# A minibinder against a Caudoviricetes head-to-tail stopper

The target is the head-to-tail stopper from unclassified Caudoviricetes.

Target sequence: MRPPMRQEAIIFFEDRTKPTDRHGKYPETVTRTKARVKFTTVVVEDVNGVDRQARLEVDLPPDIDLYNGIRIKARDPLGEWHEAEVVNIDDSLTLAGNRLLFRTVLCA

Starting binder sequence: SRRERVKMRAAMLLEEIQDEAERRGIKEQEEIDELLWSVLQYVQGKGGSAAVNIRRLREFAERFPELREKFLELARLVEALA

In silico complex, binder last:
């Protein structure tokens, strides 16, 4: 089942289907969403095999586009905003395994 | 084991209640989701109180007659795990 989402997150997705600007940077598509944000102290291996210490765990709606290394802002339960980088993405499915319920990111 | 079957049945019922509340457009969906999440944490051994969850499930069965039998069944499953 889906967790209750009482906090917020802002996702900064690079839109590589568009031309770059004069500085060679792709435009960012910015998505504001409900989220569940909690503190964590989990060590995870990133895509390069380097151990990273995650400090935030963020549960997101299933339709949020994500990739490892994406920038986010997450509003914690105390109402403070944190800038962070996604270092791990985990998808949670229904018990039958046939529908994505929510996505969880670990952020450093 | 019987305990694992009870946990699986509870997990299935939690999803069913959440989905049905959404289909019915129940205004208090967020409140229902909070209770269901608390019950899920208990079923998974991640904390919480059987007595508190059972009481709240019975209260919600009265508040939401369209979900009454499902809330009561979930309360019985939680009792079976206690």
């Amino acid at each position: 089942m889906r967790p209750p989402m009482r906090q917020e997150a802002i996702i900064f997705f690079e839109d590589r289907t568009k031309p770059t600007d004069r500085h060679g940077k792709y435009p960012e598509t910015v998505t504001r969403t409900k989220a569940r944000v909690k503190f964590t102290t989990v060590v995870v291996e990133d895509v390069n095999g380097v151990d990273r210490q995650a400090r935030l765990e963020v549960d997101l709606p299933p339709d949020i586009d994500l990739y490892n290394g994406i920038r986010i802002k997450a509003r914690d339960p105390l109402g403070e905003w944190h800038e962070a980088e996604v270092v791990n993405i985990d998808d949670s499915l229904t018990l039958a395994g046939n529908r994505l319920l929510f996505r969880t990111v670990l952020c450093a | 084991s019987r305990r694992e079957r009870v946990k699986m049945r509870a997990a299935m019922l939690l999803e069913e209640i959440q989905d049905e509340a959404e289909r019915r457009g129940i205004k208090e969906q967020e409140e229902i989701d909070e209770l269901l999440w608390s019950v899920l944490q208990y079923v998974q051994g991640k904390g919480g109180s059987a007595a508190v969850n059972i009481r709240r499930l019975r209260e919600f069965a009265e508040r939401f007659p369209e979900l009454r039998e499902k809330f009561l069944e979930l309360a019985r499953l939680v009792e079976a795990l206690a």

Nothing here is measured: all structures and effects on binding are computed predictions.

1. Do E30D and L40F together make this binder stickier to the target? Prediction: No, about equally sticky. In the binder's second helix, Asp30 only grazes target Arg6, as Glu30 does, and Phe40 takes over from leucine against target Met1. Both mutations preserve the general chemistry and the contacts, and the starting design remains the incumbent.

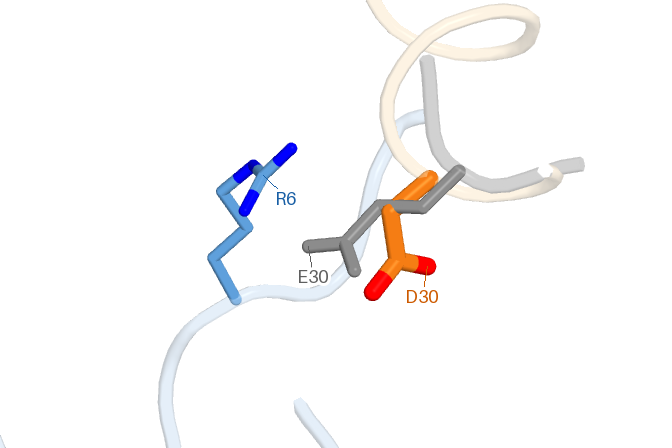
Binder mutation E30D beside target Arg6, with the old side chain gray, the new one orange and the target residue blue. Here and below, any dashes link polar atoms that lie close in one sampled model; the text goes by what most predictions agree on, which may be fewer bonds.

2. How would binding shift if the binder took on W37E? Prediction: It would likely weaken. Trp37, in the second helix, lies against target Met1, Arg2, Pro3, Pro4 and Arg36, whereas the glutamate variant cannot be placed reliably on the target. This incumbent seems to depend on the broad aromatic surface, and it keeps Trp37.

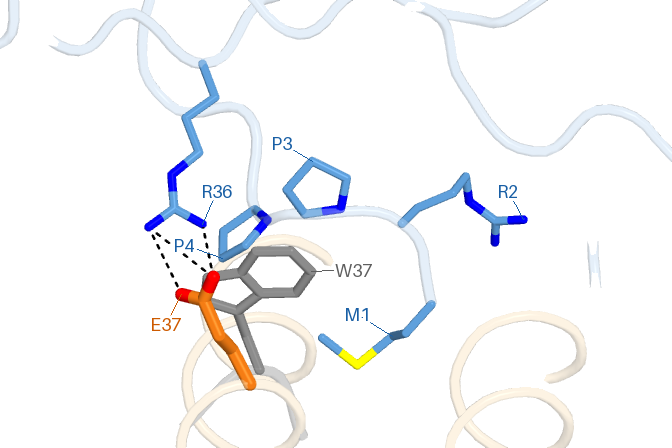
Binder mutation W37E with target Met1, Arg2, Pro3, Pro4 and Arg36.

3. Is M12L plus E22R a neutral change as far as binding goes? Prediction: No, it's detrimental. In the incumbent's first helix, Met12 touches target Leu95 and Glu22 forms a salt bridge with target Arg2. The variant has no dependable binding mode and is dropped. Repulsion between arginines is a plausible cause, but this round cannot separate the two mutations.

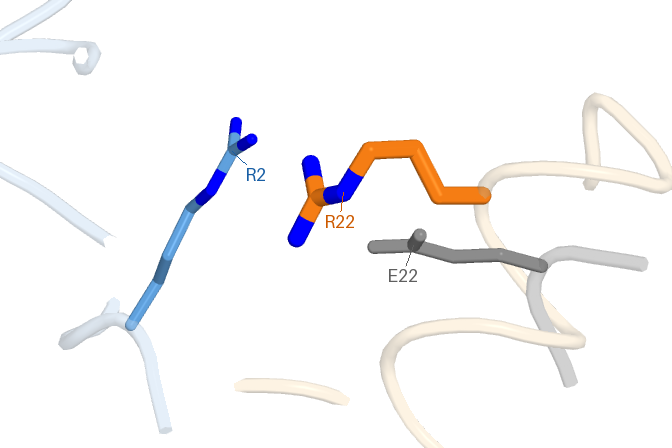
Binder mutation E22R beside target Arg2.

4. Would E15Y be considered an affinity-maturing change? Prediction: No, it erodes affinity sharply. Glu15, in the first helix, fits against target Met1, Thr94 and Leu95 and hydrogen-bonds to the Leu95 backbone. With tyrosine, no convincing complex emerges, perhaps because the bulky ring cannot reproduce that fit. Glu15 stays.

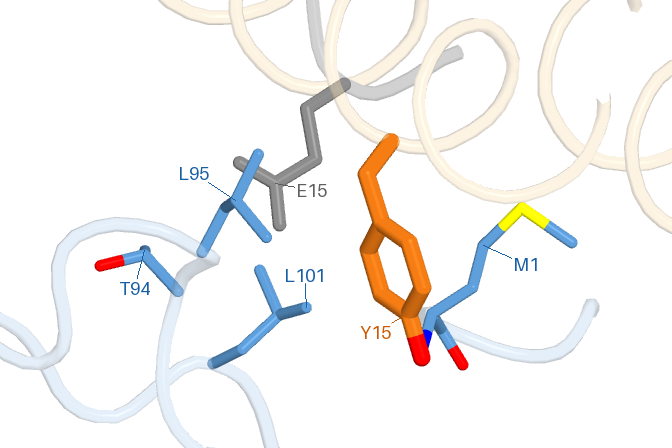
Binder mutation E15Y with target Met1, Thr94, Leu95 and Leu101.

5. Good or bad for binding: E30V? Prediction: Good. Where Glu30 only brushes target Arg6, Val30 rests against it, and binder Asp33 gains a contact with target Pro4. Arginine has a hydrocarbon stem beneath its charged tip, which may suit a small nonpolar neighbour. This variant becomes the incumbent.

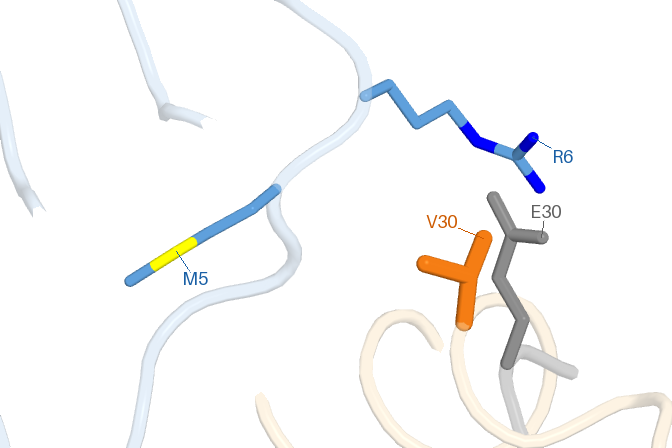
Binder mutation E30V with target Met5 and Arg6.

6. Is L40Y favourable or unfavourable for binding? Prediction: Favourable. Both Leu40 and Tyr40 lean on target Met1, so the contacts do not explain the gain. Aromatic rings often pair well with methionine, but phenylalanine, alongside E30D, brings no gain in round 1, so the hydroxyl or the changed background may matter. Tyr40 is carried forward.

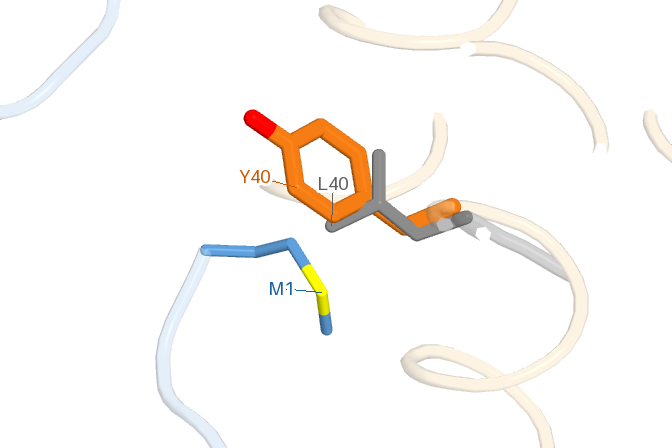
Binder mutation L40Y beside target Met1.

7. Does E34Y make the binder stickier? Prediction: No, far less sticky. Glu34, in the second helix, touches target Pro4 and Arg6 and forms a salt bridge with the arginine. Tyr34 retains only the Pro4 contact, which suggests that the charge pair matters greatly. The incumbent keeps Glu34.

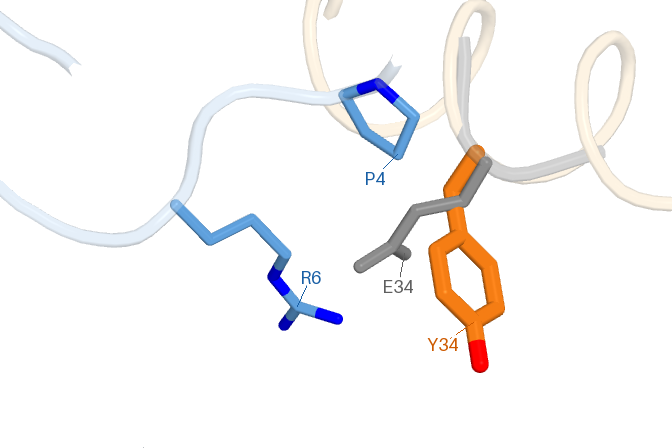
Binder mutation E34Y with target Pro4 and Arg6.

8. How would binding shift with Q18E? Prediction: It would likely weaken a great deal. Gln18, in the first helix, touches target Met1 and Arg2 and hydrogen-bonds to the Arg2 backbone. Glu18 keeps all of this and adds a salt bridge to Arg2, so the contacts leave the loss unexplained. One possibility is the cost of partly burying a charge. The mutation is discarded.

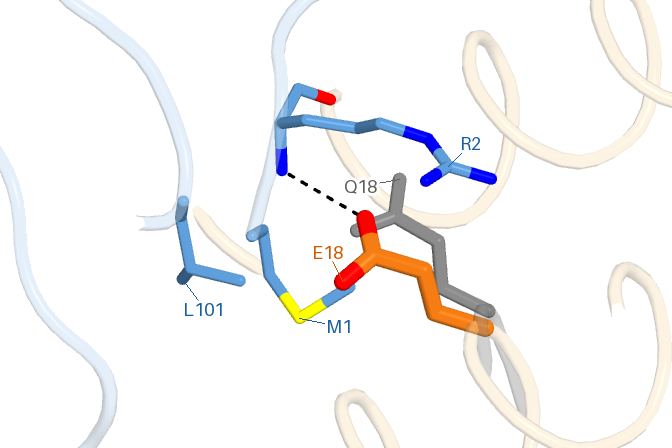
Binder mutation Q18E with target Met1, Arg2 and Leu101.

9. Is L14A with E15D neutral for binding? Prediction: No, it's detrimental. In the first helix, Ala14 loses the leucine's hold on target Met1. Asp15 still touches Met1 and hydrogen-bonds to its backbone, but gives up target Thr94 and Leu95. Either shortened side chain could be responsible, and neither is kept.

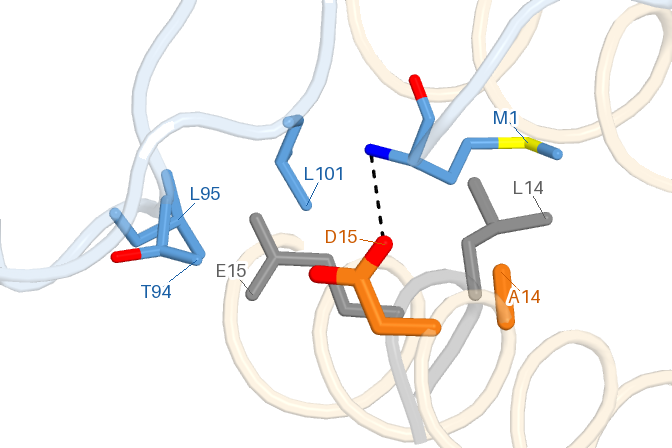
Binder mutations L14A and E15D with target Met1, Thr94, Leu95 and Leu101.

10. Would M12W count as an affinity-maturing change? Prediction: Yes, it matures affinity. Met12 reaches only target Leu95, while Trp12 covers both Leu95 and Ala96. The larger ring probably buries more of this nonpolar stretch of loop. Although binder Glu15 loses its contact with target Met1, the variant becomes the incumbent.

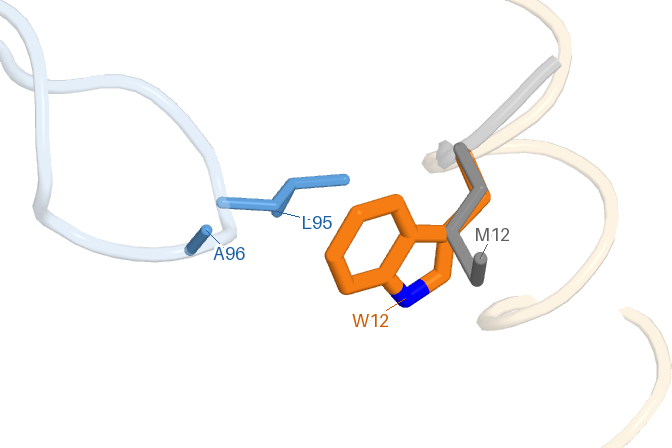
Binder mutation M12W with target Leu95 and Ala96.

11. Good or bad for binding: A11K? Prediction: Neither good nor bad. Ala11, in the first helix, scarcely reaches target Leu95, and the longer lysine lies against it. The added contact may be too modest to repay the cost of restraining a flexible side chain. The incumbent is unchanged.

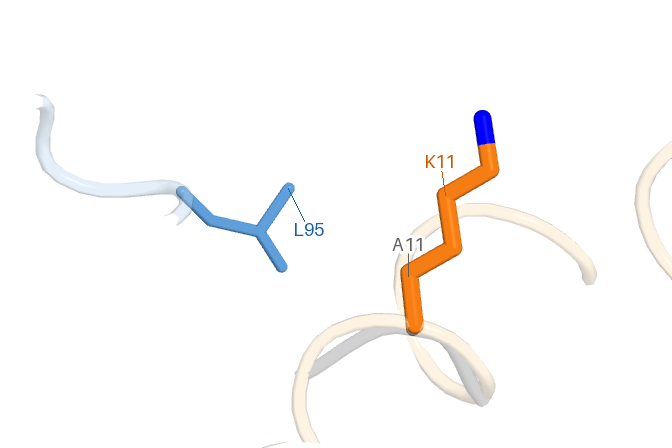
Binder mutation A11K beside target Leu95.

12. Is A11K combined with W37E favourable or unfavourable? Prediction: Favourable. Lys11, like alanine, only skims target Leu95. Trp37 in this incumbent covers target Met1 through Pro4; Glu37 keeps just Pro4 of these but forms a salt bridge with target Arg36. Alone, A11K looks neutral in round 11 and W37E harmful in round 2. Val30, Tyr40 and Trp12 may now anchor the binder well enough to trade packing for a charge pair, or the two new mutations may cooperate. Neither can be credited alone, and both are carried forward.

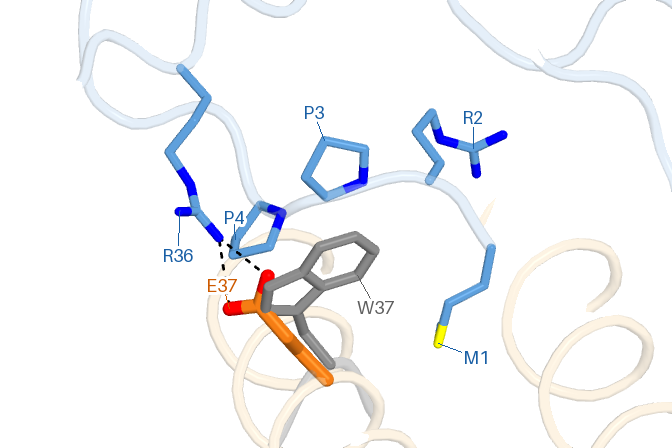
Binder mutation W37E with target Met1, Arg2, Pro3, Pro4 and Arg36.

13. Does Q41N make the binder stickier? Prediction: No, about equally sticky. Neither amide at this second-helix position makes lasting contact with the target. Elsewhere, target Met1 gains a contact with binder Glu37 and loses one with binder Leu36, with no apparent net effect. Gln41 stays.

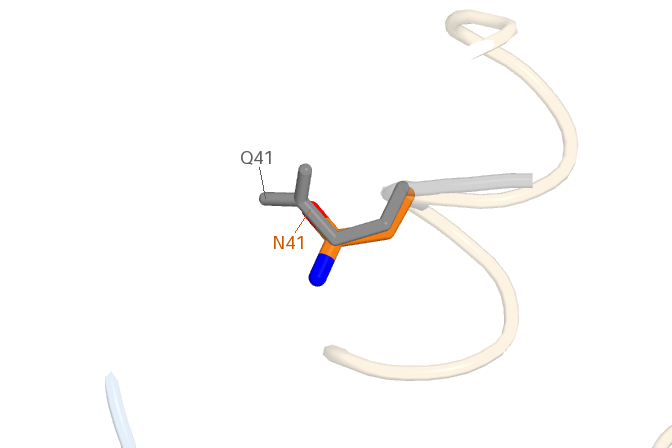
Binder mutation Q41N, with no target residue near enough to draw.

14. How would binding shift if the binder took on S38A? Prediction: It would probably not shift. Neither Ser38 nor Ala38, in the second helix, engages the target consistently, so removing the hydroxyl presumably costs the interface nothing. The incumbent stands.

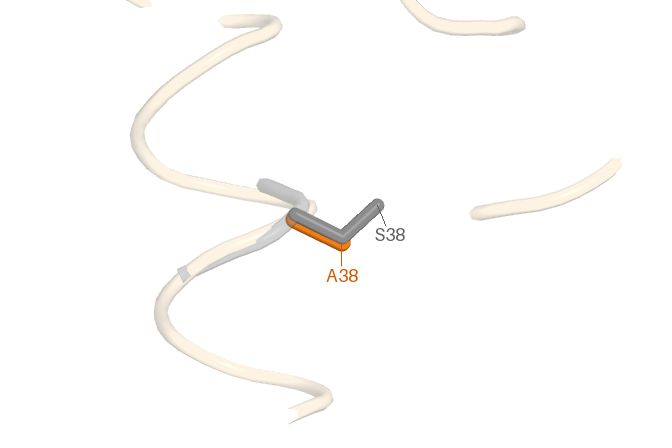
Binder mutation S38A, with no target residue near enough to draw.

15. Is D33W a neutral change for binding? Prediction: No, it's strongly detrimental. Asp33, in the second helix, sits against target Pro4, and the tryptophan variant finds no reliable docking position. There may simply be no room for so large a ring. Asp33 is retained.

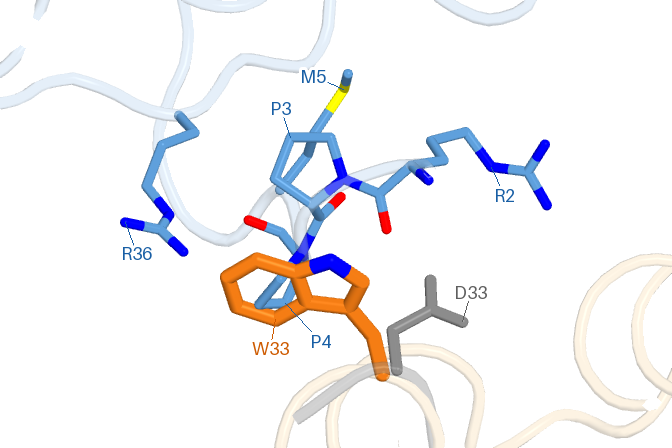
Binder mutation D33W, laid onto the earlier design's pose, with target Arg2, Pro3, Pro4, Met5 and Arg36.

16. Would E15D with V30D be considered affinity-maturing? Prediction: No, the pair erodes affinity severely. In the incumbent, Glu15 touches target Thr94 and Leu95 and bonds to the Leu95 backbone, while Val30 rests on target Arg6. The variant cannot be placed with any certainty and is dropped. Aspartate may be too short at position 15, as round 9 suggests, and too polar at position 30, but their shares of the loss are unknown.

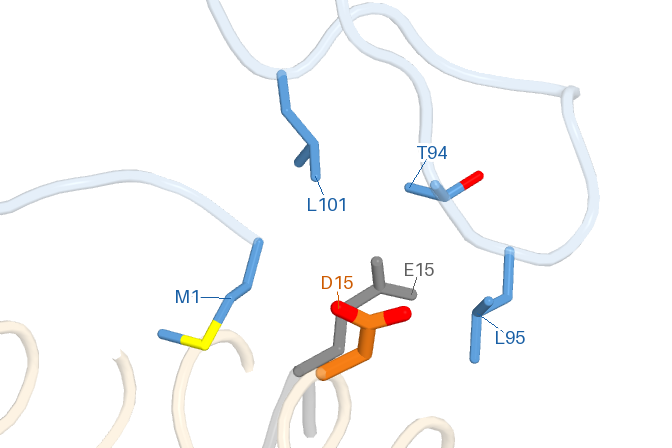
Binder mutation E15D with target Met1, Thr94, Leu95 and Leu101.

17. Good or bad for binding: E16R? Prediction: Neither good nor bad. Glu16, in the first helix, has no persistent target contact, while Arg16 brings a like charge near target Arg99. Solvent may screen the repulsion. Target Met1 again exchanges a contact with binder Leu36 for one with Glu37. The incumbent keeps Glu16.

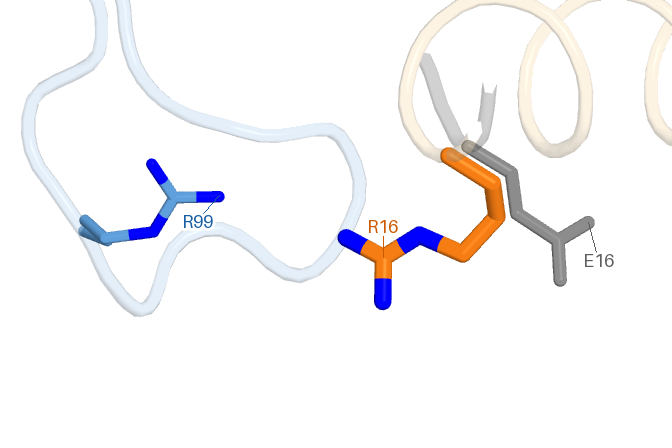
Binder mutation E16R beside target Arg99.

The best design overall comes from round 12 and carries A11K, M12W, E30V, W37E and L40Y. It is predicted to bind far better than the starting design, through a confidently modelled interface.

Final binder sequence: SRRERVKMRAKWLLEEIQDEAERRGIKEQVEIDELLESVYQYVQGKGGSAAVNIRRLREFAERFPELREKFLELARLVEALA

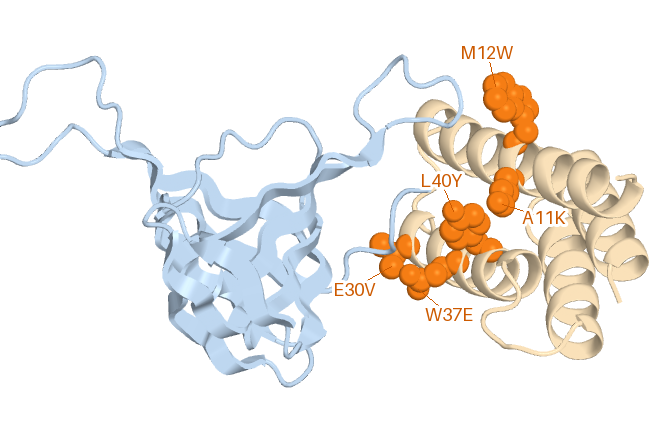
The whole final complex, with the target pale blue, the binder pale orange and the side chains that differ from the start as orange spheres.

The predictions favour a binder that covers the target's nonpolar loop residues and meets its arginines with acids. On the binder's first helix, that means a large aromatic, Trp12, over target Leu95 and Ala96, the full reach of Glu15 to the Leu95 backbone, and neutral Gln18 at the backbone of target Arg2. Binder Asp19 and Glu22 pair with target Arg99 and Arg2 respectively, though neither is tested alone. On the second helix, the predictions favour nonpolar Val30 and acidic Glu34 at target Arg6, compact Asp33 at target Pro4, and Tyr40 at target Met1, which binder Leu14 and Leu36 also touch. Binder Glu37, paired with target Arg36, is favoured only in the improved background with Lys11; the starting design does better with tryptophan there.

The predictions argue against bulky aromatics at binder positions 15, 33 and 34, and against glutamate at 18 despite its extra salt bridge. On the less direct evidence of paired mutations, they also disfavour shortening Leu14 or Glu15, reversing the charge of Glu22, and replacing Val30 with aspartate.